Target, a bacterial protein annotated as a threonine transporter: MRIYNTNPEIGCRILLLLGIVKEAYSAERLGYYDYFSLHLNDLKDGYEGLHPSNPNHSSEIIIKRKTIKNAITYLISKGLLTVVYSASGFKYKNTDLADHLIELLDNTYSLEYKKCVIEVDNFFRNMKDDDIKKYVTNNIGKWVGQFEDEGD

Starting design, a 94-residue minibinder: SKIEKEIEKVEKKIEKVDKESEKLDDKLDDKIYDVYLDLSEDITEESIEKVEKKLKKLKDELLADLAKLFKYYYGEKIDLTYELAKLEKELEAE

Modelled complex:
């Protein structure tokens, strides 16, 4: 049982993440924020990741995009996320119920994850979704283009 | 070995957390389903208002159950999962 990424686990991270940024995000942006929050050393030298490093970053990012969407569905089914429709597609934000829930999550992992989200947000907050995608493409390789074209 | 026994103890704790969290997850699904039954009959201003009133009445109860469920996943399970990973690394290093 060494799976860090079950739907409730990813779901809770998404709630904590959205509680920090206080804005509706696309599934793709949520995936980038979550990945870098768990692997902050990929953005900044001298930091230690919350999860074990994966030598194949492209494979991990692809998996997280699919599992992020599954976790979003789980959260919506619990009344914890709502959909915001925009010209660029669907975005997701915490419901009022979710905002109250995250105030009750005070365990060590939740507190450390929130600290990581703040650092990731400091890095990406002034970037649009396309800017973040370009950054990831330039620094991690062609699998980011796979996210754009991957339909399967 | 001592490390193997510690691993077994952590694995049993994770199994218990999984069972308790599944019970809470199922309970929450039942409560949420009951709230939305009024919409499945007829969608009207009246039925929407009934759902909204039920959600407000259940908010504190839903929050308590959700907090308990997510504390099992983040307060107990995720911390135990990290403890397990550390123990397995120690076992390999010997």
């Amino acid at each position: 049982m060494r799976i860090y990424n079950t739907n409730p686990e990813i779901g809770c991270r998404i709630l904590l993440l959205l509680g920090i940024v206080k804005e509706a995000y696309s599934a793709e942006r949520l995936g980038y924020y979550d990945y870098f929050s768990l692997h902050l050393n990929d953005l900044k030298d001298g930091y230690e990741g919350l999860h074990p490093s994966n030598p194949n970053h492209s494979s991990e990012i692809i998996i997280k995009r699919k599992t992020i969407k599954n976790a979003i569905t789980y959260l919506i089914s619990k009344g914890l996320l709502t959909v915001v429709y925009s010209a660029s597609g669907f975005k997701y934000k915490n419901t009022d119920l979710a905002d109250h829930l995250i105030e009750l999550l005070d365990n060590t992992y939740s507190l450390e994850y929130k600290k990581c989200v703040i650092e990731v947000d400091n890095f990406f907050r002034n970037m649009k979704d396309d800017d973040i995608k370009k950054y990831v493409t330039n620094n991690i390789g062609k699998w980011v283009g796979q996210f754009e074209d991957e339909g399967d | 070995s001592k490390i193997e026994k510690e691993i077994e103890k952590v694995e049993k704790k994770i199994e218990k957390v999984d069972k308790e969290s599944e019970k809470l997850d199922d309970k929450l699904d039942d409560k949420i389903y009951d709230v939305y039954l009024d919409l499945s009959e007829d969608i009207t201003e009246e039925s929407i208002e009934k759902v909204e009133k039920k959600l407000k009445k259940l908010k504190d109860e839903l929050l308590a159950d959700l907090a308990k469920l997510f504390k099992y996943y983040y307060g107990e399970k995720i911390d135990l999962t990290y403890e397990l990973a550390k123990l397995e690394k120690e076992l390999e290093a010997e």

In the starting model, the binder's second helix lay across a hydrophobic patch on the target that included Cys12, Leu80, Leu97, Leu101 and Leu104, and continued toward the target's Tyr109 and Leu50. Its first helix met the target's Tyr74 and Lys78. Every structure and change in binding described here was computed, and none was measured. Each step modified the best design so far, called the baseline.

The first replacement, D29A, removed a carboxylate on the binder's first helix that formed a salt bridge with the target's Lys78. The prediction was that it weakened binding, so it was dropped. The variant could not be placed reliably on the target. Losing the charge pair may have unsettled this helix, but there was no trustworthy structure to confirm that.

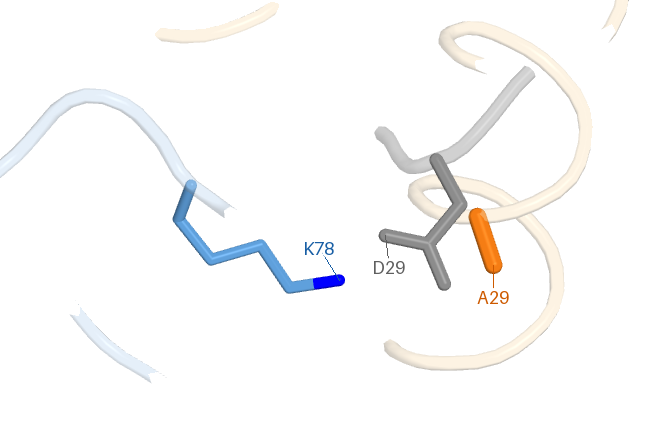
D29A is shown near the target's Lys78, with the old side chain gray, the new one orange and target residues blue. Here and below, any dashes link polar atoms that lie close in one sampled model; a bond that most other predictions lack is treated as absent in the text.

Y82R changed a second-helix tyrosine that packed against the target's Leu50 and Tyr109 and hydrogen-bonded to the Leu50 backbone. Predicted binding was about level with the baseline, which stayed in place. Arginine kept the Tyr109 contact and gave up Leu50 for a salt bridge with the target's Glu112, apparently an even trade in this pose.

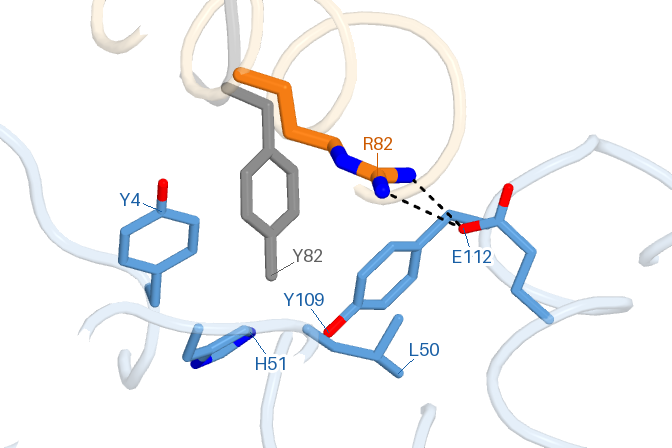
Y82R is shown with the target's Leu50, Tyr109 and Glu112.

F70Y added a hydroxyl to the binder ring that rested among the target's Cys12, Tyr74, Leu80 and Leu101. Carrying it, the modelled complex appeared less stable, and the baseline was kept. No dependable binding arrangement emerged. A hydroxyl is costly to bury without a hydrogen-bond partner, which could explain the result in such oily surroundings.

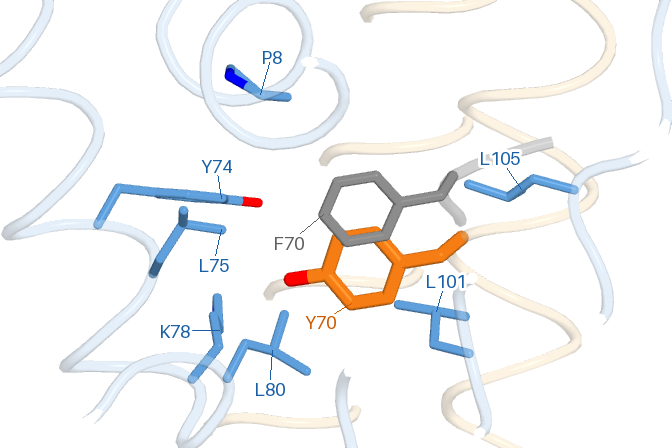
F70Y is shown among the target's Tyr74, Leu75, Leu80, Leu101 and Leu105.

Y73F took the hydroxyl off a second-helix tyrosine that leaned on the target's Pro8. It was predicted to be roughly neutral and was not adopted. Phenylalanine made no lasting contact with the target, suggesting that the touch on Pro8 had contributed little.

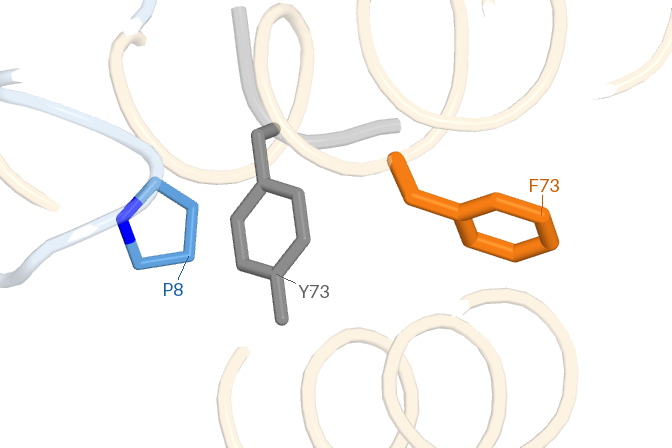
Y73F is shown beside the target's Pro8.

D79V replaced a second-helix aspartate that had no consistent partner on the target. It yielded a binder computed to be equivalent to the baseline, and was set aside. Valine only grazed the target's Tyr109, probably burying too little surface to matter.

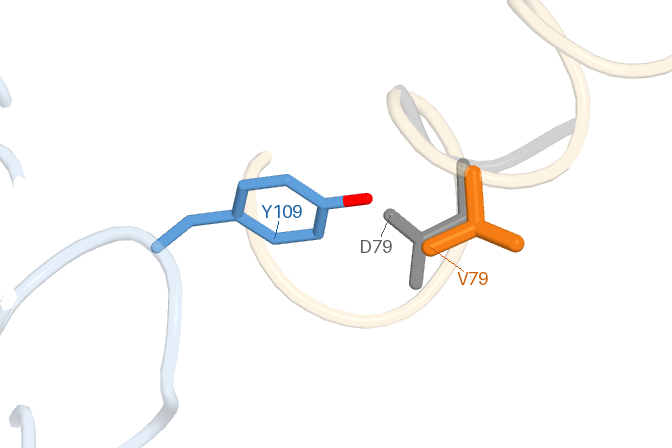
D79V is shown near the target's Tyr109, with the old binder laid onto the new pose.

T81F put an aromatic ring in place of a binder threonine that touched the target's Tyr4. With it in the sequence, expected affinity was essentially unchanged, so threonine stayed. The ring reached the target's Ile3, Tyr4 and Glu9, and the binder's Lys77 gained a salt bridge with Glu9. A longer list of contacts did not by itself mean a better design.

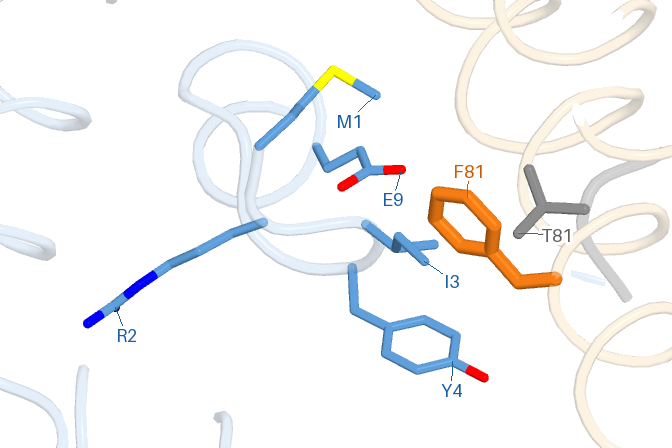
T81F is shown with the target's Ile3, Tyr4 and Glu9.

E88Y altered a glutamate late in the second helix that did not engage the target. The prediction was that binding stayed much the same, and the baseline stood. Tyrosine found no partner either, presumably because the position was too far from the target's surface.

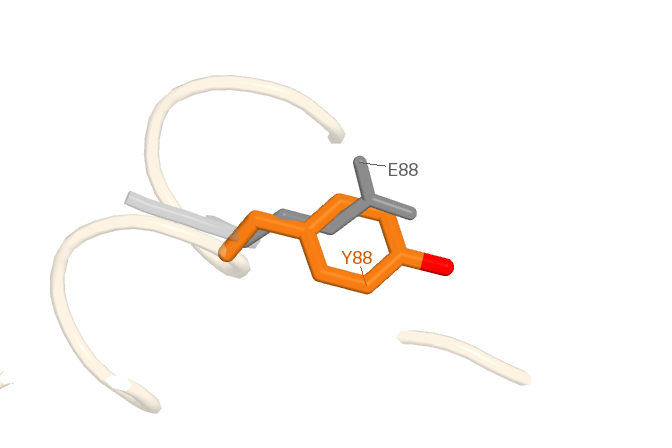
E88Y is shown with the old binder laid onto the new pose and no target residue close enough to draw.

I78L rearranged the branching of a binder side chain that packed against the target's Tyr109. This was a predicted improvement, and it became the baseline. Leucine kept Tyr109 and added the target's Glu9. The pose shifted, bringing the binder's Phe70 onto the target's Leu104 and Leu105, while the binder's Ile32 and Leu63 lost some packing. Leucine branches farther from the backbone and suits helices better than isoleucine, so both fit and helix stability may have helped.

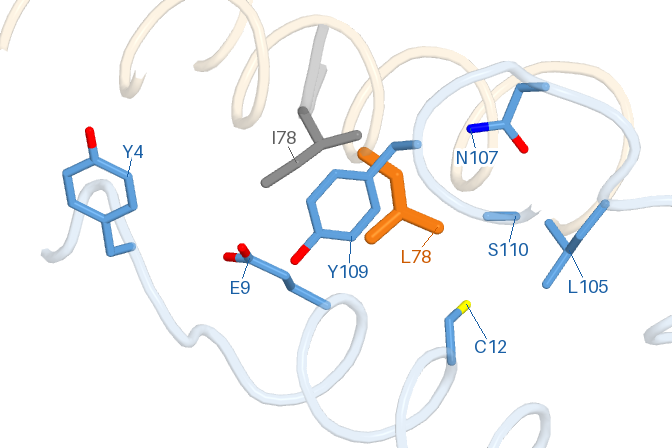
I78L is shown with the target's Glu9, Cys12 and Tyr109.

L55Q made a second-helix position polar, where leucine had no regular contact with the target. The modelled complex appeared more stable, and L55Q joined I78L in the baseline. Glutamine made no steady contact either, so the effect seemed indirect. In the shifted pose, the binder's Ile32 returned to the target's Lys78 and its Leu62 and Leu63 met the target's Leu97, although Phe70 left Leu104 and Leu105.

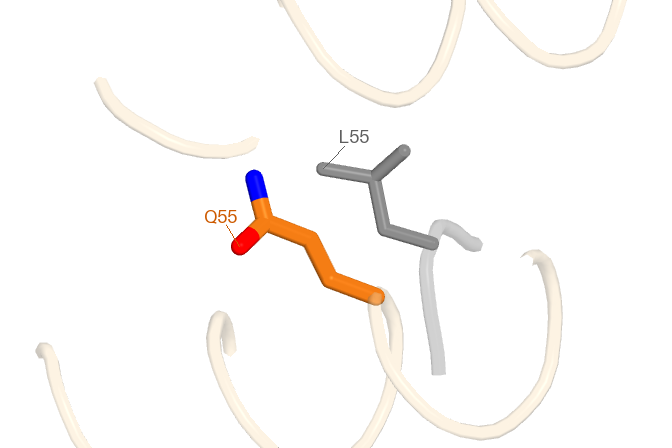
L55Q is shown with the old binder laid onto the new pose and no target residue near enough to draw.

L62I changed the binder leucine that now lay against the target's Leu97. It was judged likely to be neutral for binding and was not carried forward. Isoleucine lost that contact and the pose moved. The binder's Leu63 and Leu66 gave up some packing while its Ile14, Leu28 and Phe70 gained some, and these changes may have cancelled out.

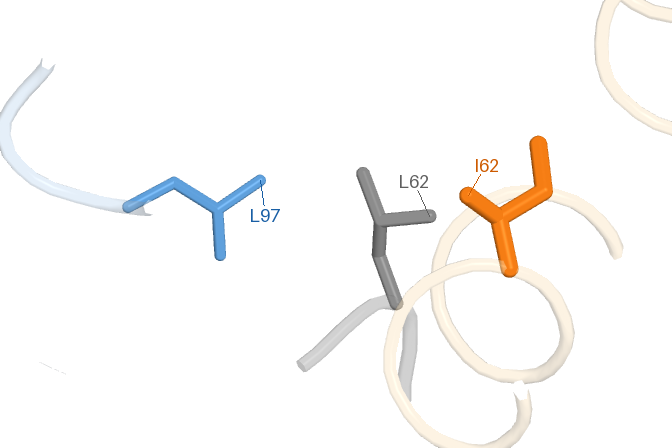
L62I is shown beside the target's Leu97.

F70M substituted a flexible chain for the binder ring, which by then touched the target's Cys12, Leu15, Leu75, Leu80 and Leu101. It yielded a looser predicted binder, so phenylalanine remained. Methionine reached only the target's Leu101 and Leu105, and as the pose moved, the binder's Asp25 lost its hydrogen bond to the target's Tyr74. Together with F70Y, this suggested that the pocket preferred a side chain both broad and wholly nonpolar.

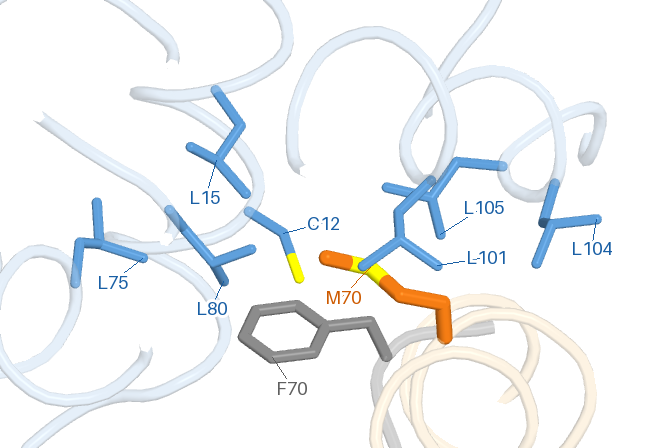
F70M is shown among the target's Cys12, Leu15, Leu80, Leu101 and Leu105.

K71W replaced a binder lysine that formed a salt bridge with the target's Asp106, packed against its Leu104 and hydrogen-bonded to the Leu104 backbone. Expected affinity was far lower, and the replacement was discarded. Tryptophan preserved the Leu104 interactions but offered Asp106 only a hydrogen bond, and the pose shifted. The missing charge and the bulk of the indole were both plausible causes.

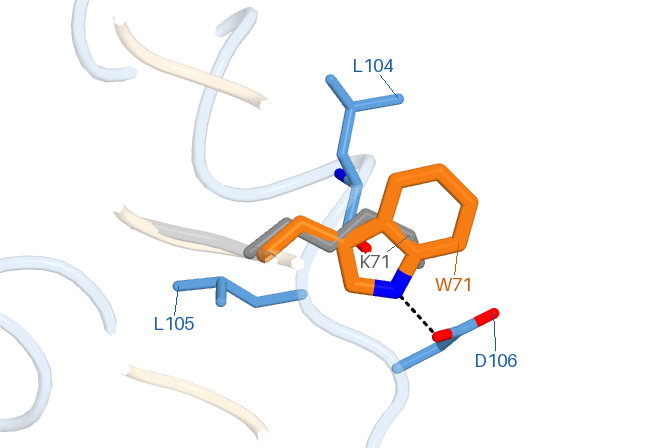
K71W is shown with the target's Leu104, Leu105 and Asp106.

Y82R was then tried on the baseline carrying I78L/L55Q, where the binder's Tyr82 packed against the target's Leu50 and Tyr109. The prediction was that it weakened binding greatly, and tyrosine was retained. Arginine again paired with the target's Glu112, but this time it held neither Leu50 nor Tyr109. The binder also moved, pulling its Phe70 off the target's Leu15 and Leu75. The salt bridge seemingly could not pay for all this lost packing, and a replacement tolerated in one background proved costly in another.

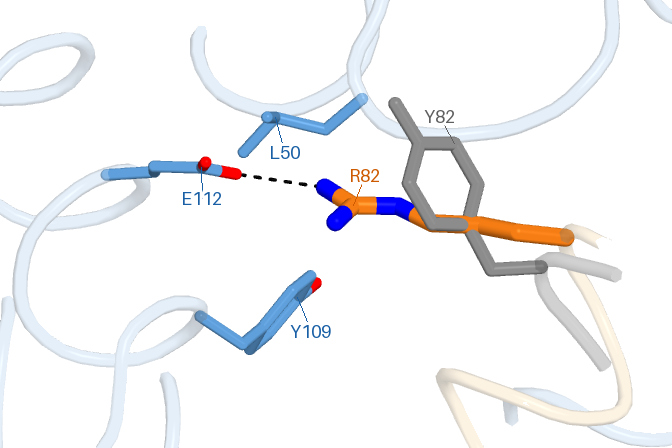
Y82R is shown with the target's Leu50, Tyr109 and Glu112, with the old binder laid onto the new pose.

A64P introduced proline into the second helix, at an alanine with no stable target contact. This was a large predicted improvement, and it entered the baseline. Proline did not engage the target either, but the pose changed. The binder's Asp25 left the target's Tyr74 and Lys78, its Asp26 formed a salt bridge with the target's Arg2, and its Asp29 packed against the target's Ile3 and hydrogen-bonded to that backbone. Proline lacks a backbone amide hydrogen and often kinks a helix. A bend may have let the binder fit the target better, though the contacts alone did not establish this.

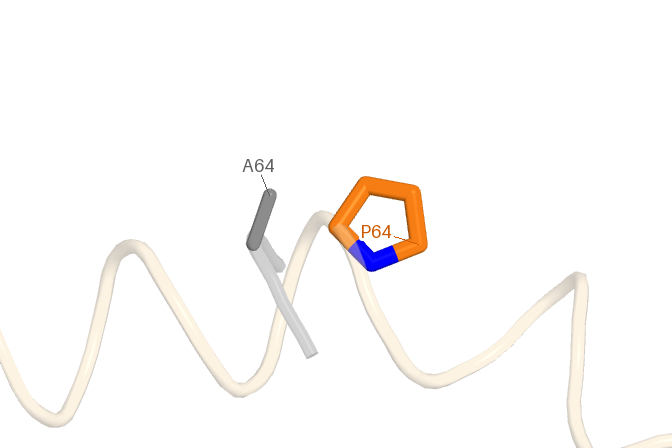
A64P is shown with no target residue close enough to draw.

K77Y exchanged a binder lysine that lay against the target's Glu9 and formed a salt bridge with it. The modelled complex appeared about as stable as the baseline, which was kept. Tyrosine packed against the target's Pro8 and Glu9, perhaps offsetting the lost charge pair and the lost hydrogen bond from the binder's Thr81 to Glu9.

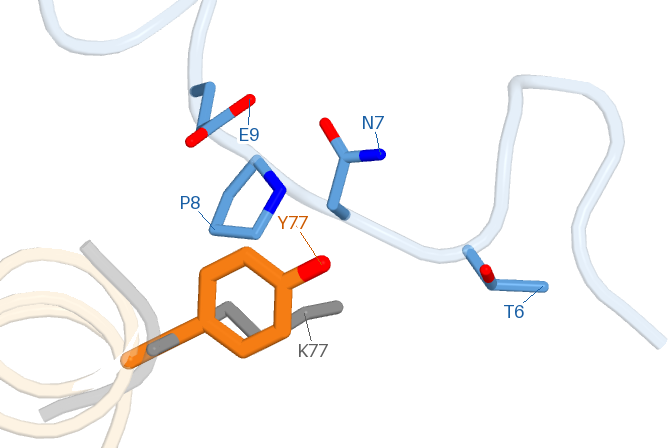
K77Y is shown with the target's Pro8 and Glu9.

The best design overall carried I78L/L55Q/A64P. It was predicted to bind far better than the start, with a confidently modelled interface.

Final design: SKIEKEIEKVEKKIEKVDKESEKLDDKLDDKIYDVYLDLSEDITEESIEKVEKKQKKLKDELLPDLAKLFKYYYGEKLDLTYELAKLEKELEAE

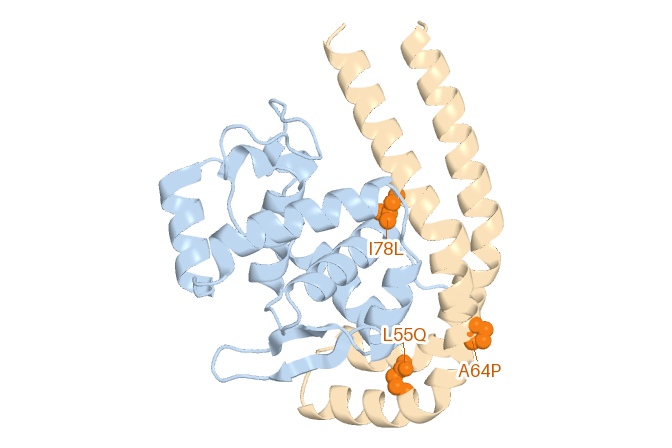
The final complex is shown with the target pale blue, the binder pale orange and the side chains that differ from the start as orange spheres.

For this target, the predictions favored a nonpolar core with polar contacts around it. The binder's Phe70 sat among the target's Leu15, Leu80, Leu101, Leu104 and Leu105, supported by the binder's Leu66. Farther along, they favored leucine at binder position 78, against the target's Glu9, Cys12 and Tyr109, and tyrosine at 82, against its Leu50 and Tyr109. Lysine was preferred to tryptophan at 71, and aspartate to alanine at 29, although each was tested in an earlier pose.

In the final model, the binder's acidic Glu22 and Asp26 paired with the target's Arg2, while its Ile32 and Tyr36 covered the target's Ile3, Tyr74 and Ser77. These contacts were not tested individually. Gln55 and Pro64 seemed to help by repositioning the binder, with Gln55 eventually hydrogen-bonding to the backbone of the target's Ser77. The replacements tried at binder positions 62, 73, 77, 79, 81 and 88 made little difference. The predictions argued against a hydroxyl or a slimmer chain at 70, giving up the charge at 29 or 71, and trading away the aromatic packing at 82 for a salt bridge.